Researcher: How does a small helical binder cover a surface where oily and aromatic side chains lie close to charged ones? That is the problem posed by this site on a STAS domain-containing protein from Streptomycetaceae.

The target sequence is: MTPDPYPPPELTLTVQAADARTLRLAIHGYLDYDTSSEFTPAVDEVLDAHAERHGPVLRHLHLDWTDLTAFDSSGLSALLALRRHTHPAGITLHLHHQPTYFSRLVEVTGVMGHLTQHAHGTGSPEAALP

The starting minibinder, 88 residues long, is: MRKERDKERIRRSLERFREIVERYEKNPNDATRNAVLIFGSFLLHDMIKVLVDNPEERKKYEEKLLEAVDSKSPAALIAAIREVLKNN

Folding the sequences together gives this model.
Amino acid sequence: MTPDPYPPPELTLTVQAADARTLRLAIHGYLDYDTSSEFTPAVDEVLDAHAERHGPVLRHLHLDWTDLTAFDSSGLSALLALRRHTHPAGITLHLHHQPTYFSRLVEVTGVMGHLTQHAHGTGSPEAALP
Amino acid sequence: MRKERDKERIRRSLERFREIVERYEKNPNDATRNAVLIFGSFLLHDMIKVLVDNPEERKKYEEKLLEAVDSKSPAALIAAIREVLKNN
Repeated sequence: MTPDPYPPPELTLTVQAADARTLRLAIHGYLDYDTSSEFTPAVDEVLDAHAERHGPVLRHLHLDWTDLTAFDSSGLSALLALRRHTHPAGITLHLHHQPTYFSRLVEVTGVMGHLTQHAHGTGSPEAALP
Repeated sequence: MRKERDKERIRRSLERFREIVERYEKNPNDATRNAVLIFGSFLLHDMIKVLVDNPEERKKYEEKLLEAVDSKSPAALIAAIREVLKNN
């Protein structure tokens, strides 16, 4: 067995776009049982920085899954925790490029409640939606 | 070995999945069915990634996963999980 020389950070968030009411984050790496405890603090740091810059006026938080390598039930719990945080603040959570089975699972079970999912590969300018 | 640690994770998830299925079987309703579908879908997806090396078999199981979710079928999901275990 040969171990990896060193792994990259297992979970990383990058800001793709921001204005006073809209924030778009790309999720990189793993959102799973190993990293799920790091997710909410990482998002909270970004949200706090946004509120410091613009005030507490954020309305839309977009999560881009394109570079997400792994996601499991612990990751889902972290997303639900994020929604529990953002929903009372009036922040709509948007998912982009999530796996098809997850989109179907959310649709058939309602597990995420009021979650805006964007169709994979549509090319729609959904980032313009409030 | 990374693969052996991943297999132990899957063993624990299977044990928890068994409990979730038992609750569904004893009291079938939308909540218990959804628990099976949710936990089982993540479990099967993880099992495919960790246990199935053949790309064509991965595609087969990924299709079974999607079909089980679309049909809201705990039975189809359970059968797919058992099939992966049997062959891997």

Modeller: Every structure and binding outcome here comes from prediction, not measurement. At the start, the binder's second helix lays Ile38, Ser41, Phe42 and His45 against a largely nonpolar patch around target Tyr101 and Leu105. Its third helix adds Leu65, Leu66 and Val69, plus a salt bridge from Asp70 to target Arg104.

Researcher: What does L66K do to that design?

Modeller: It is predicted to bind worse. Binder Leu66 rests against target Thr100 and Tyr101, whereas lysine finds no lasting partner. A salt bridge appears elsewhere, between binder Arg2 and target Glu10, but apparently does not make up for the lost packing. The starting design remains the current lead.

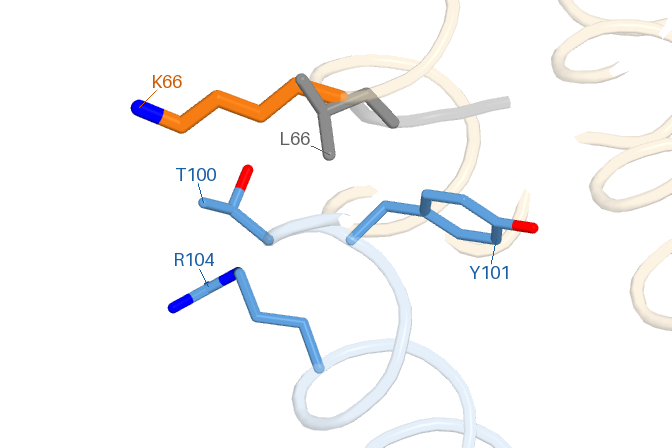
L66K beside target Thr100, Tyr101 and Arg104, with the old side chain in gray, the new one in orange and target residues in blue. These views use one predicted model apiece and draw its polar contacts as dashes; the discussion ignores those that don't recur across predictions.

Researcher: How does K3R+H45D fare?

Modeller: Predicted affinity increases, and both mutations are kept. Binder His45 only lies against target Tyr101, while Asp45 also hydrogen-bonds to it, a natural pairing of carboxylate and phenol. Position 3, in the first helix, engages nothing either way, although neighbouring Arg2 gains packing and a hydrogen bond with target Tyr30. Either mutation could be responsible.

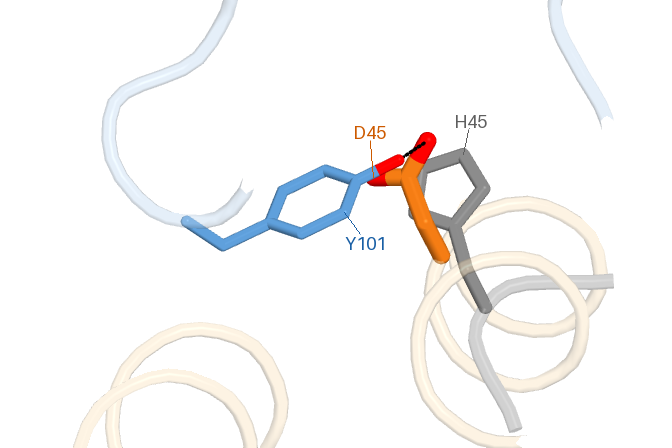
H45D next to target Tyr101.

Researcher: What about E8Q+L65K on that background?

Modeller: Computed binding goes down sharply, so neither is kept. The binder can no longer be placed reliably, leaving no new contacts to interpret. Beforehand, binder Glu8 has no stable partner and Leu65 touches target Tyr101. I suspect the charge replacing that leucine, but the trial does not isolate it.

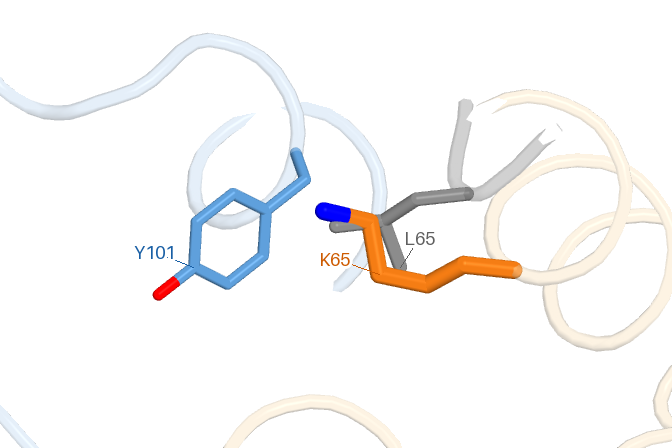
L65K with target Tyr101.

Researcher: And D46F, in the second helix?

Modeller: Predicted affinity is higher, making this the current lead. Binder Asp46 has no regular contact, but phenylalanine reaches target Tyr30 and Ala70, plausibly covering loop surface that suits a ring more than a carboxylate. The first helix also engages further: binder Asp6 packs against and hydrogen-bonds to target Tyr30, and binder Arg12 pairs with target Asp34. As the sole mutation, D46F earns the credit, though part of its effect may be indirect.

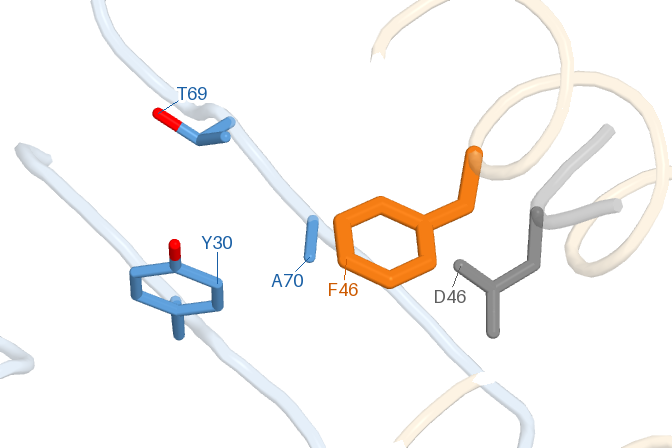
D46F among target Tyr30, Thr69 and Ala70.

Researcher: What happens with L65M+K72V?

Modeller: The pair is predicted to bind worse and is dropped. Binder Met65 still meets target Tyr101, as leucine does. In the loop after the third helix, Lys72 lies against target Val108, which the shorter valine only grazes. Lost reach may matter, as may methionine's greater flexibility.

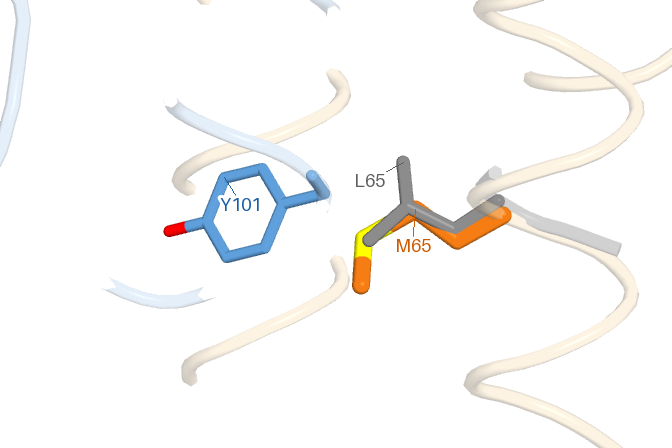
L65M alongside target Tyr101.

Researcher: Does K64Q change anything?

Modeller: Predicted affinity is about the same, and the current lead keeps Lys64. Neither side chain at this third-helix position holds a contact with the target. Binder Arg9 comes up against target Asp34, without evident benefit.

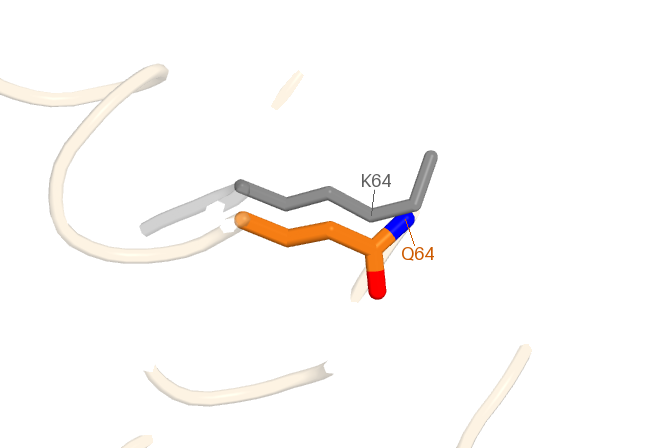
K64Q, with no target residue near enough to draw.

Researcher: How about R2Q+I38L?

Modeller: Computed binding goes up, and both are carried forward. Binder Arg2 by now only brushes target Tyr30, whereas Gln2 hydrogen-bonds to it. Binder Ile38 touches target Leu105 and Val111; leucine keeps those and adds Leu76 and Thr109. Its branch lies farther from the backbone, which may fit this nonpolar surface, but the new hydrogen bond is also a plausible explanation.

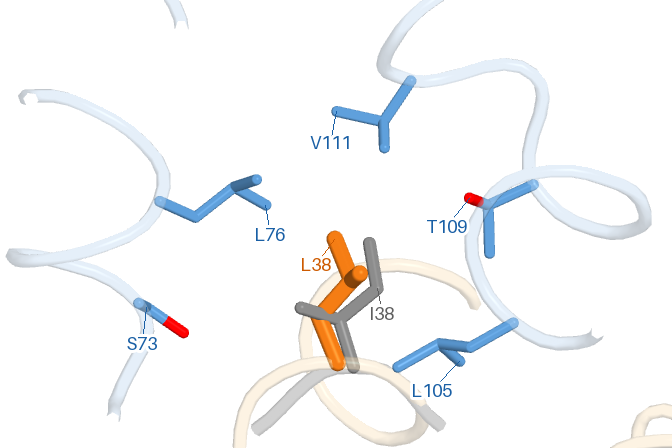
I38L with target Ser73, Leu76, Leu105, Thr109 and Val111.

Researcher: What comes of K7L+F39S?

Modeller: This design is predicted to bind better and becomes the current lead. The contacts do not explain why. Binder position 7 has no steady partner before or after, and position 39, in the second helix, merely skims target Ser73 as either phenylalanine or serine.

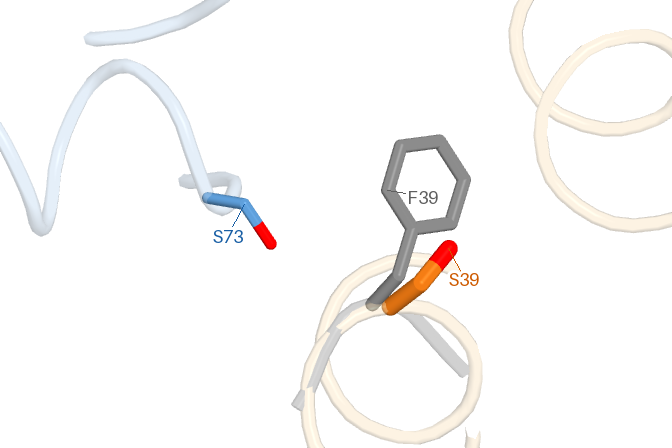
F39S near target Ser73.

Researcher: What is the result of F42I+K49V?

Modeller: Predicted affinity decreases greatly, and the pair is rejected. Binder Phe42 nestles among target Phe71, Asp72, Ser73, Leu76, Tyr101, Phe102 and Leu105. The smaller isoleucine loses Ser73, Phe102 and Leu105, suggesting an underfilled pocket. Valine also cannot supply the hydrogen bond from binder Lys49 to the backbone of target Thr69, and binder Asp6 and Phe46 stop packing against target Tyr30. Both mutations may contribute.

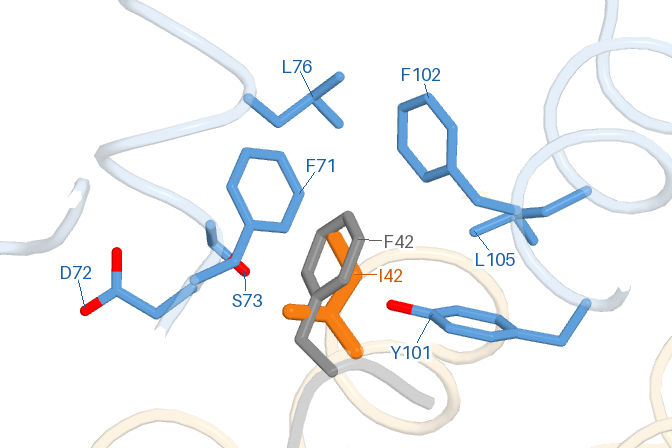
F42I amid target residues including Phe71, Leu76, Tyr101, Phe102 and Leu105.

Researcher: And R16I+V69D?

Modeller: Computed binding goes down steeply, so the current lead stands. Binder Arg16 leans on target Tyr33, which isoleucine does not. Binder Val69 touches target Arg104 and Leu105; aspartate forms a salt bridge with the arginine but gives up the leucine. Elsewhere, binder Asn34 moves from target Thr109 to Val108, binder Phe42 loses target Phe102, and binder Lys49 loses its hydrogen bond. A new charge pair seems poor compensation for so much disruption.

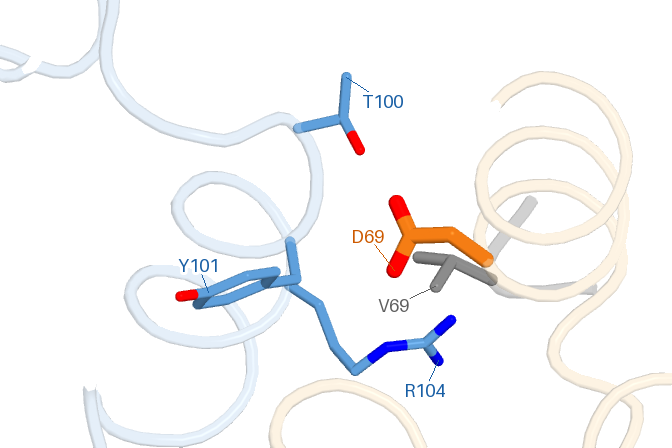
V69D with target Thr100, Tyr101 and Arg104, the old binder overlaid on the new pose.

Researcher: Where does F42L+D70P come out?

Modeller: It is predicted to bind far worse and is set aside. Binder Leu42 retains only target Phe71, Asp72 and Tyr101 from the pocket. Proline removes the salt bridge from binder Asp70 to target Arg104, scarcely reaches target Val108, and may distort the third helix. Binder Leu66 also loses target Arg104, while binder Arg16 gains a salt bridge to target Asp72. The blame cannot be divided between the mutations.

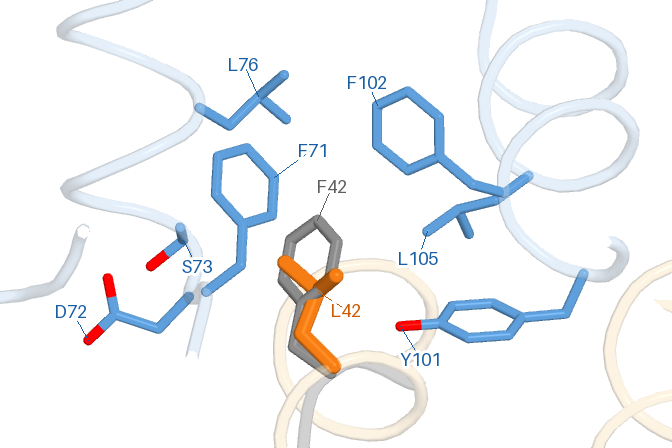
F42L with target Phe71, Asp72, Tyr101 and their pocket neighbours.

Researcher: What does L38I+K86E give?

Modeller: Computed binding is essentially unchanged, and neither is adopted. In the current lead, binder Leu38 touches just target Leu105; isoleucine adds Val111. Binder position 86, in the fourth helix, has no steady contact either way. Position 38 thus seems to accept both isomers, hinting that R2Q matters more in the earlier pair, although the background now differs.

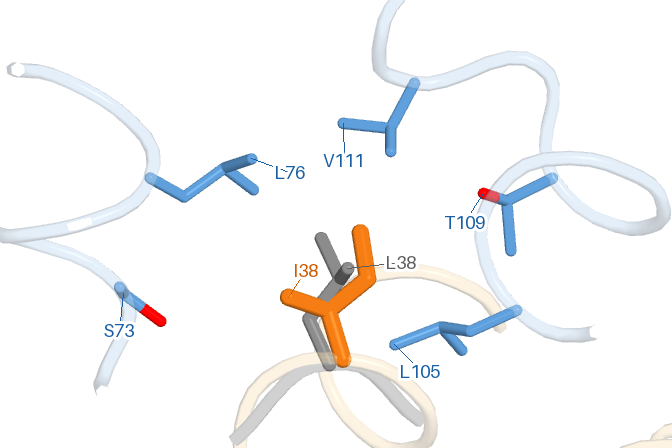
L38I facing target Ser73, Leu76, Leu105, Thr109 and Val111.

Researcher: What about V69A alone?

Modeller: Predicted affinity is lower, so valine stays. Binder Val69 sits against target Arg104 and Leu105, while alanine makes only glancing contact with those and with Tyr101 and Val108. This single mutation suggests that nonpolar bulk is useful here, consistent with the trial containing V69D.

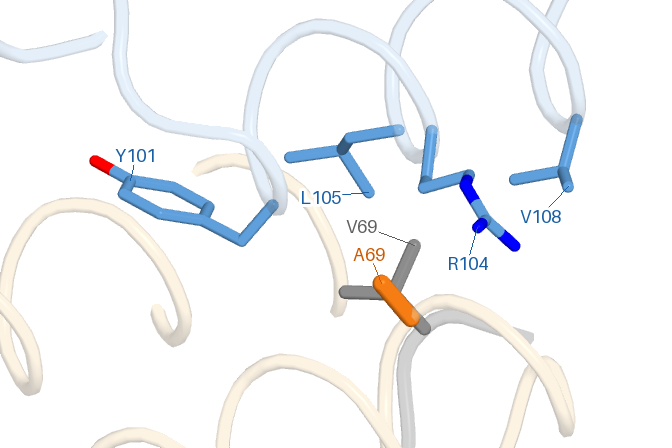
V69A beside target Tyr101, Arg104, Leu105 and Val108.

Researcher: How does F42K+K49Q do?

Modeller: Predicted affinity is much lower, and both are discarded. No dependable arrangement of the complex emerges, so the new contacts are unknown. Putting a charge where binder Phe42 fills a mostly nonpolar pocket is probably costly, and the bond from binder Lys49 to target Thr69 may suffer too.

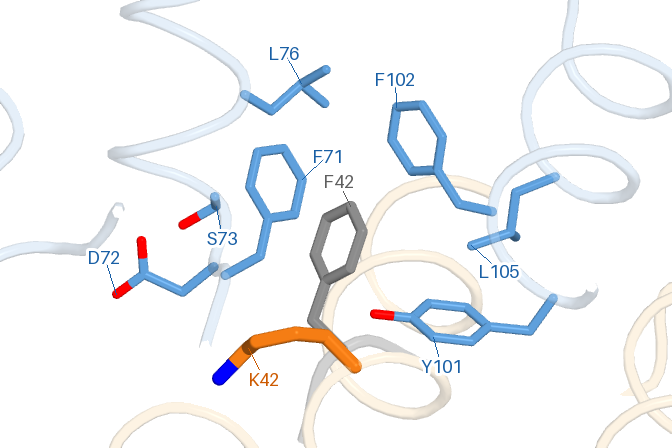
F42K with target residues including Phe71, Asp72, Tyr101 and Phe102.

Researcher: And R5M+F42D?

Modeller: Computed binding goes down a long way, leaving the current lead in place. Binder Asp42 touches target Phe71 and hydrogen-bonds to its backbone and to target Tyr101, but most of the ring's packing is gone. Binder Met5 only grazes target Pro7, where Arg5 has a salt bridge to target Glu10. The binder shifts: its Gln2 and Asp6 lose their bonds to target Tyr30, its Arg9 meets target Thr69 and Ala70, and its Leu37 meets target Leu105. These gains apparently cannot replace the lost contacts.

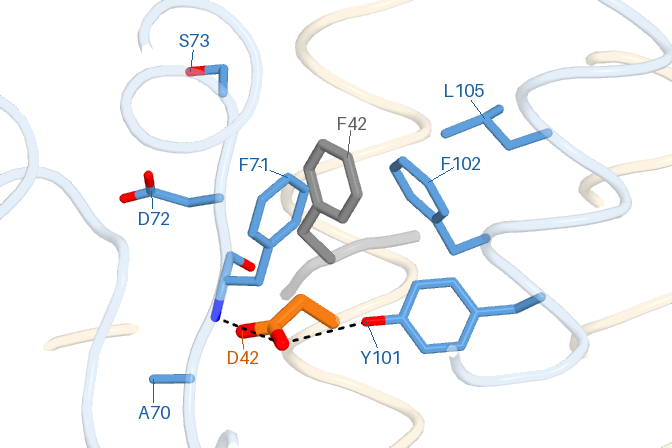
F42D among target residues including Ala70, Phe71 and Tyr101.

Researcher: What follows from R16V+D45L?

Modeller: The design is predicted to bind much worse and is not retained. Binder Val16 lacks arginine's contact with target Tyr33. Binder Leu45 lies against target Tyr101, as Asp45 does in the current lead, but binder Ser41 loses that tyrosine and binder Leu66 loses target Thr100. Leucine may disturb its neighbours, or losing Arg16 may dominate; neither trial at position 16 changes it alone.

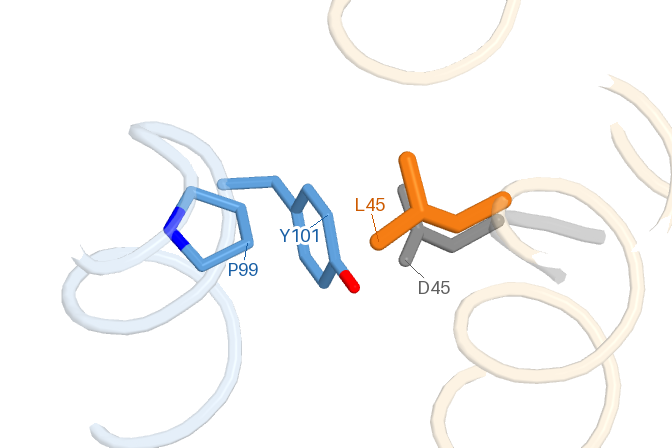
D45L next to target Pro99 and Tyr101.

Researcher: What is the effect of E15K+K72A?

Modeller: Predicted affinity holds roughly level, so the current lead is unchanged. Binder position 15 has no stable partner in either form. Binder Ala72 hardly reaches target Val108, while binder Leu37 picks up target Thr109. The Lys72 contact therefore looks dispensable or replaceable, and lost reach alone is a doubtful explanation for L65M+K72V.

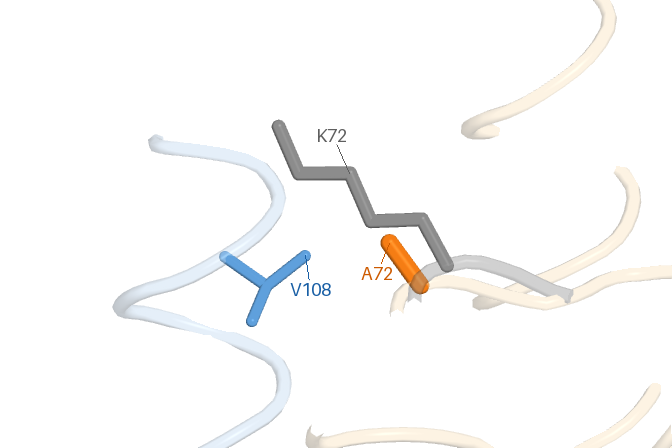
K72A near target Val108.

Researcher: Which design is best overall?

Modeller: The one carrying R2Q+K3R+K7L+I38L+F39S+H45D+D46F. It is predicted to bind far better than the start, with a confidently modelled interface.

Its sequence is: MQRERDLERIRRSLERFREIVERYEKNPNDATRNAVLLSGSFLLDFMIKVLVDNPEERKKYEEKLLEAVDSKSPAALIAAIREVLKNN

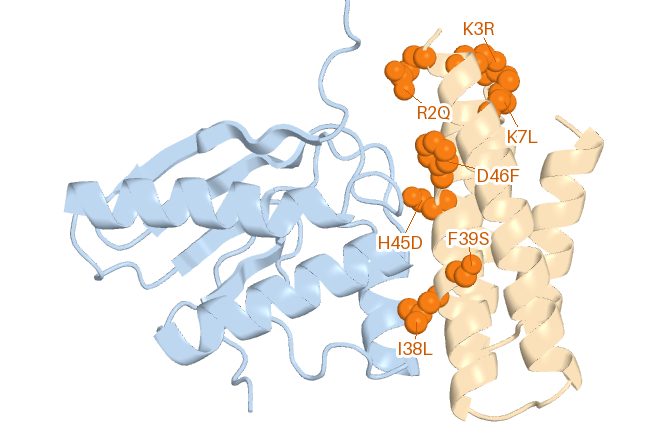
The whole final complex, with the target in pale blue, the binder in pale orange and side chains that differ from the start as orange spheres.

Researcher: So what does this target want from a binder?

Modeller: The predictions favor an aromatic centre on the second helix: Phe42 in the pocket lined by target Phe71, Leu76, Tyr101, Phe102 and Leu105, and Phe46 over target Tyr30 and Ala70. Around it they favor aliphatic side chains, namely leucine or isoleucine at binder position 38, Leu65, Leu66 and Val69.

The favored rim is polar. Binder Gln2 and Asp6 hydrogen-bond to target Tyr30, and binder Arg5, Arg9 and Arg12 meet the acidic patch of target Glu10, Asp32 and Asp34. Binder Arg16, Asp45, Lys49 and Asp70 engage target Tyr33, Tyr101, Thr69 and Arg104 respectively, though none of these rim residues is tested singly.

The predictions argue against shrinking binder Val69, putting charge at positions 65, 66 or 69, or replacing Phe42 with an aliphatic or charged residue. Every Phe42 replacement comes with another mutation, but all are predicted to bind far worse, even where new hydrogen bonds form.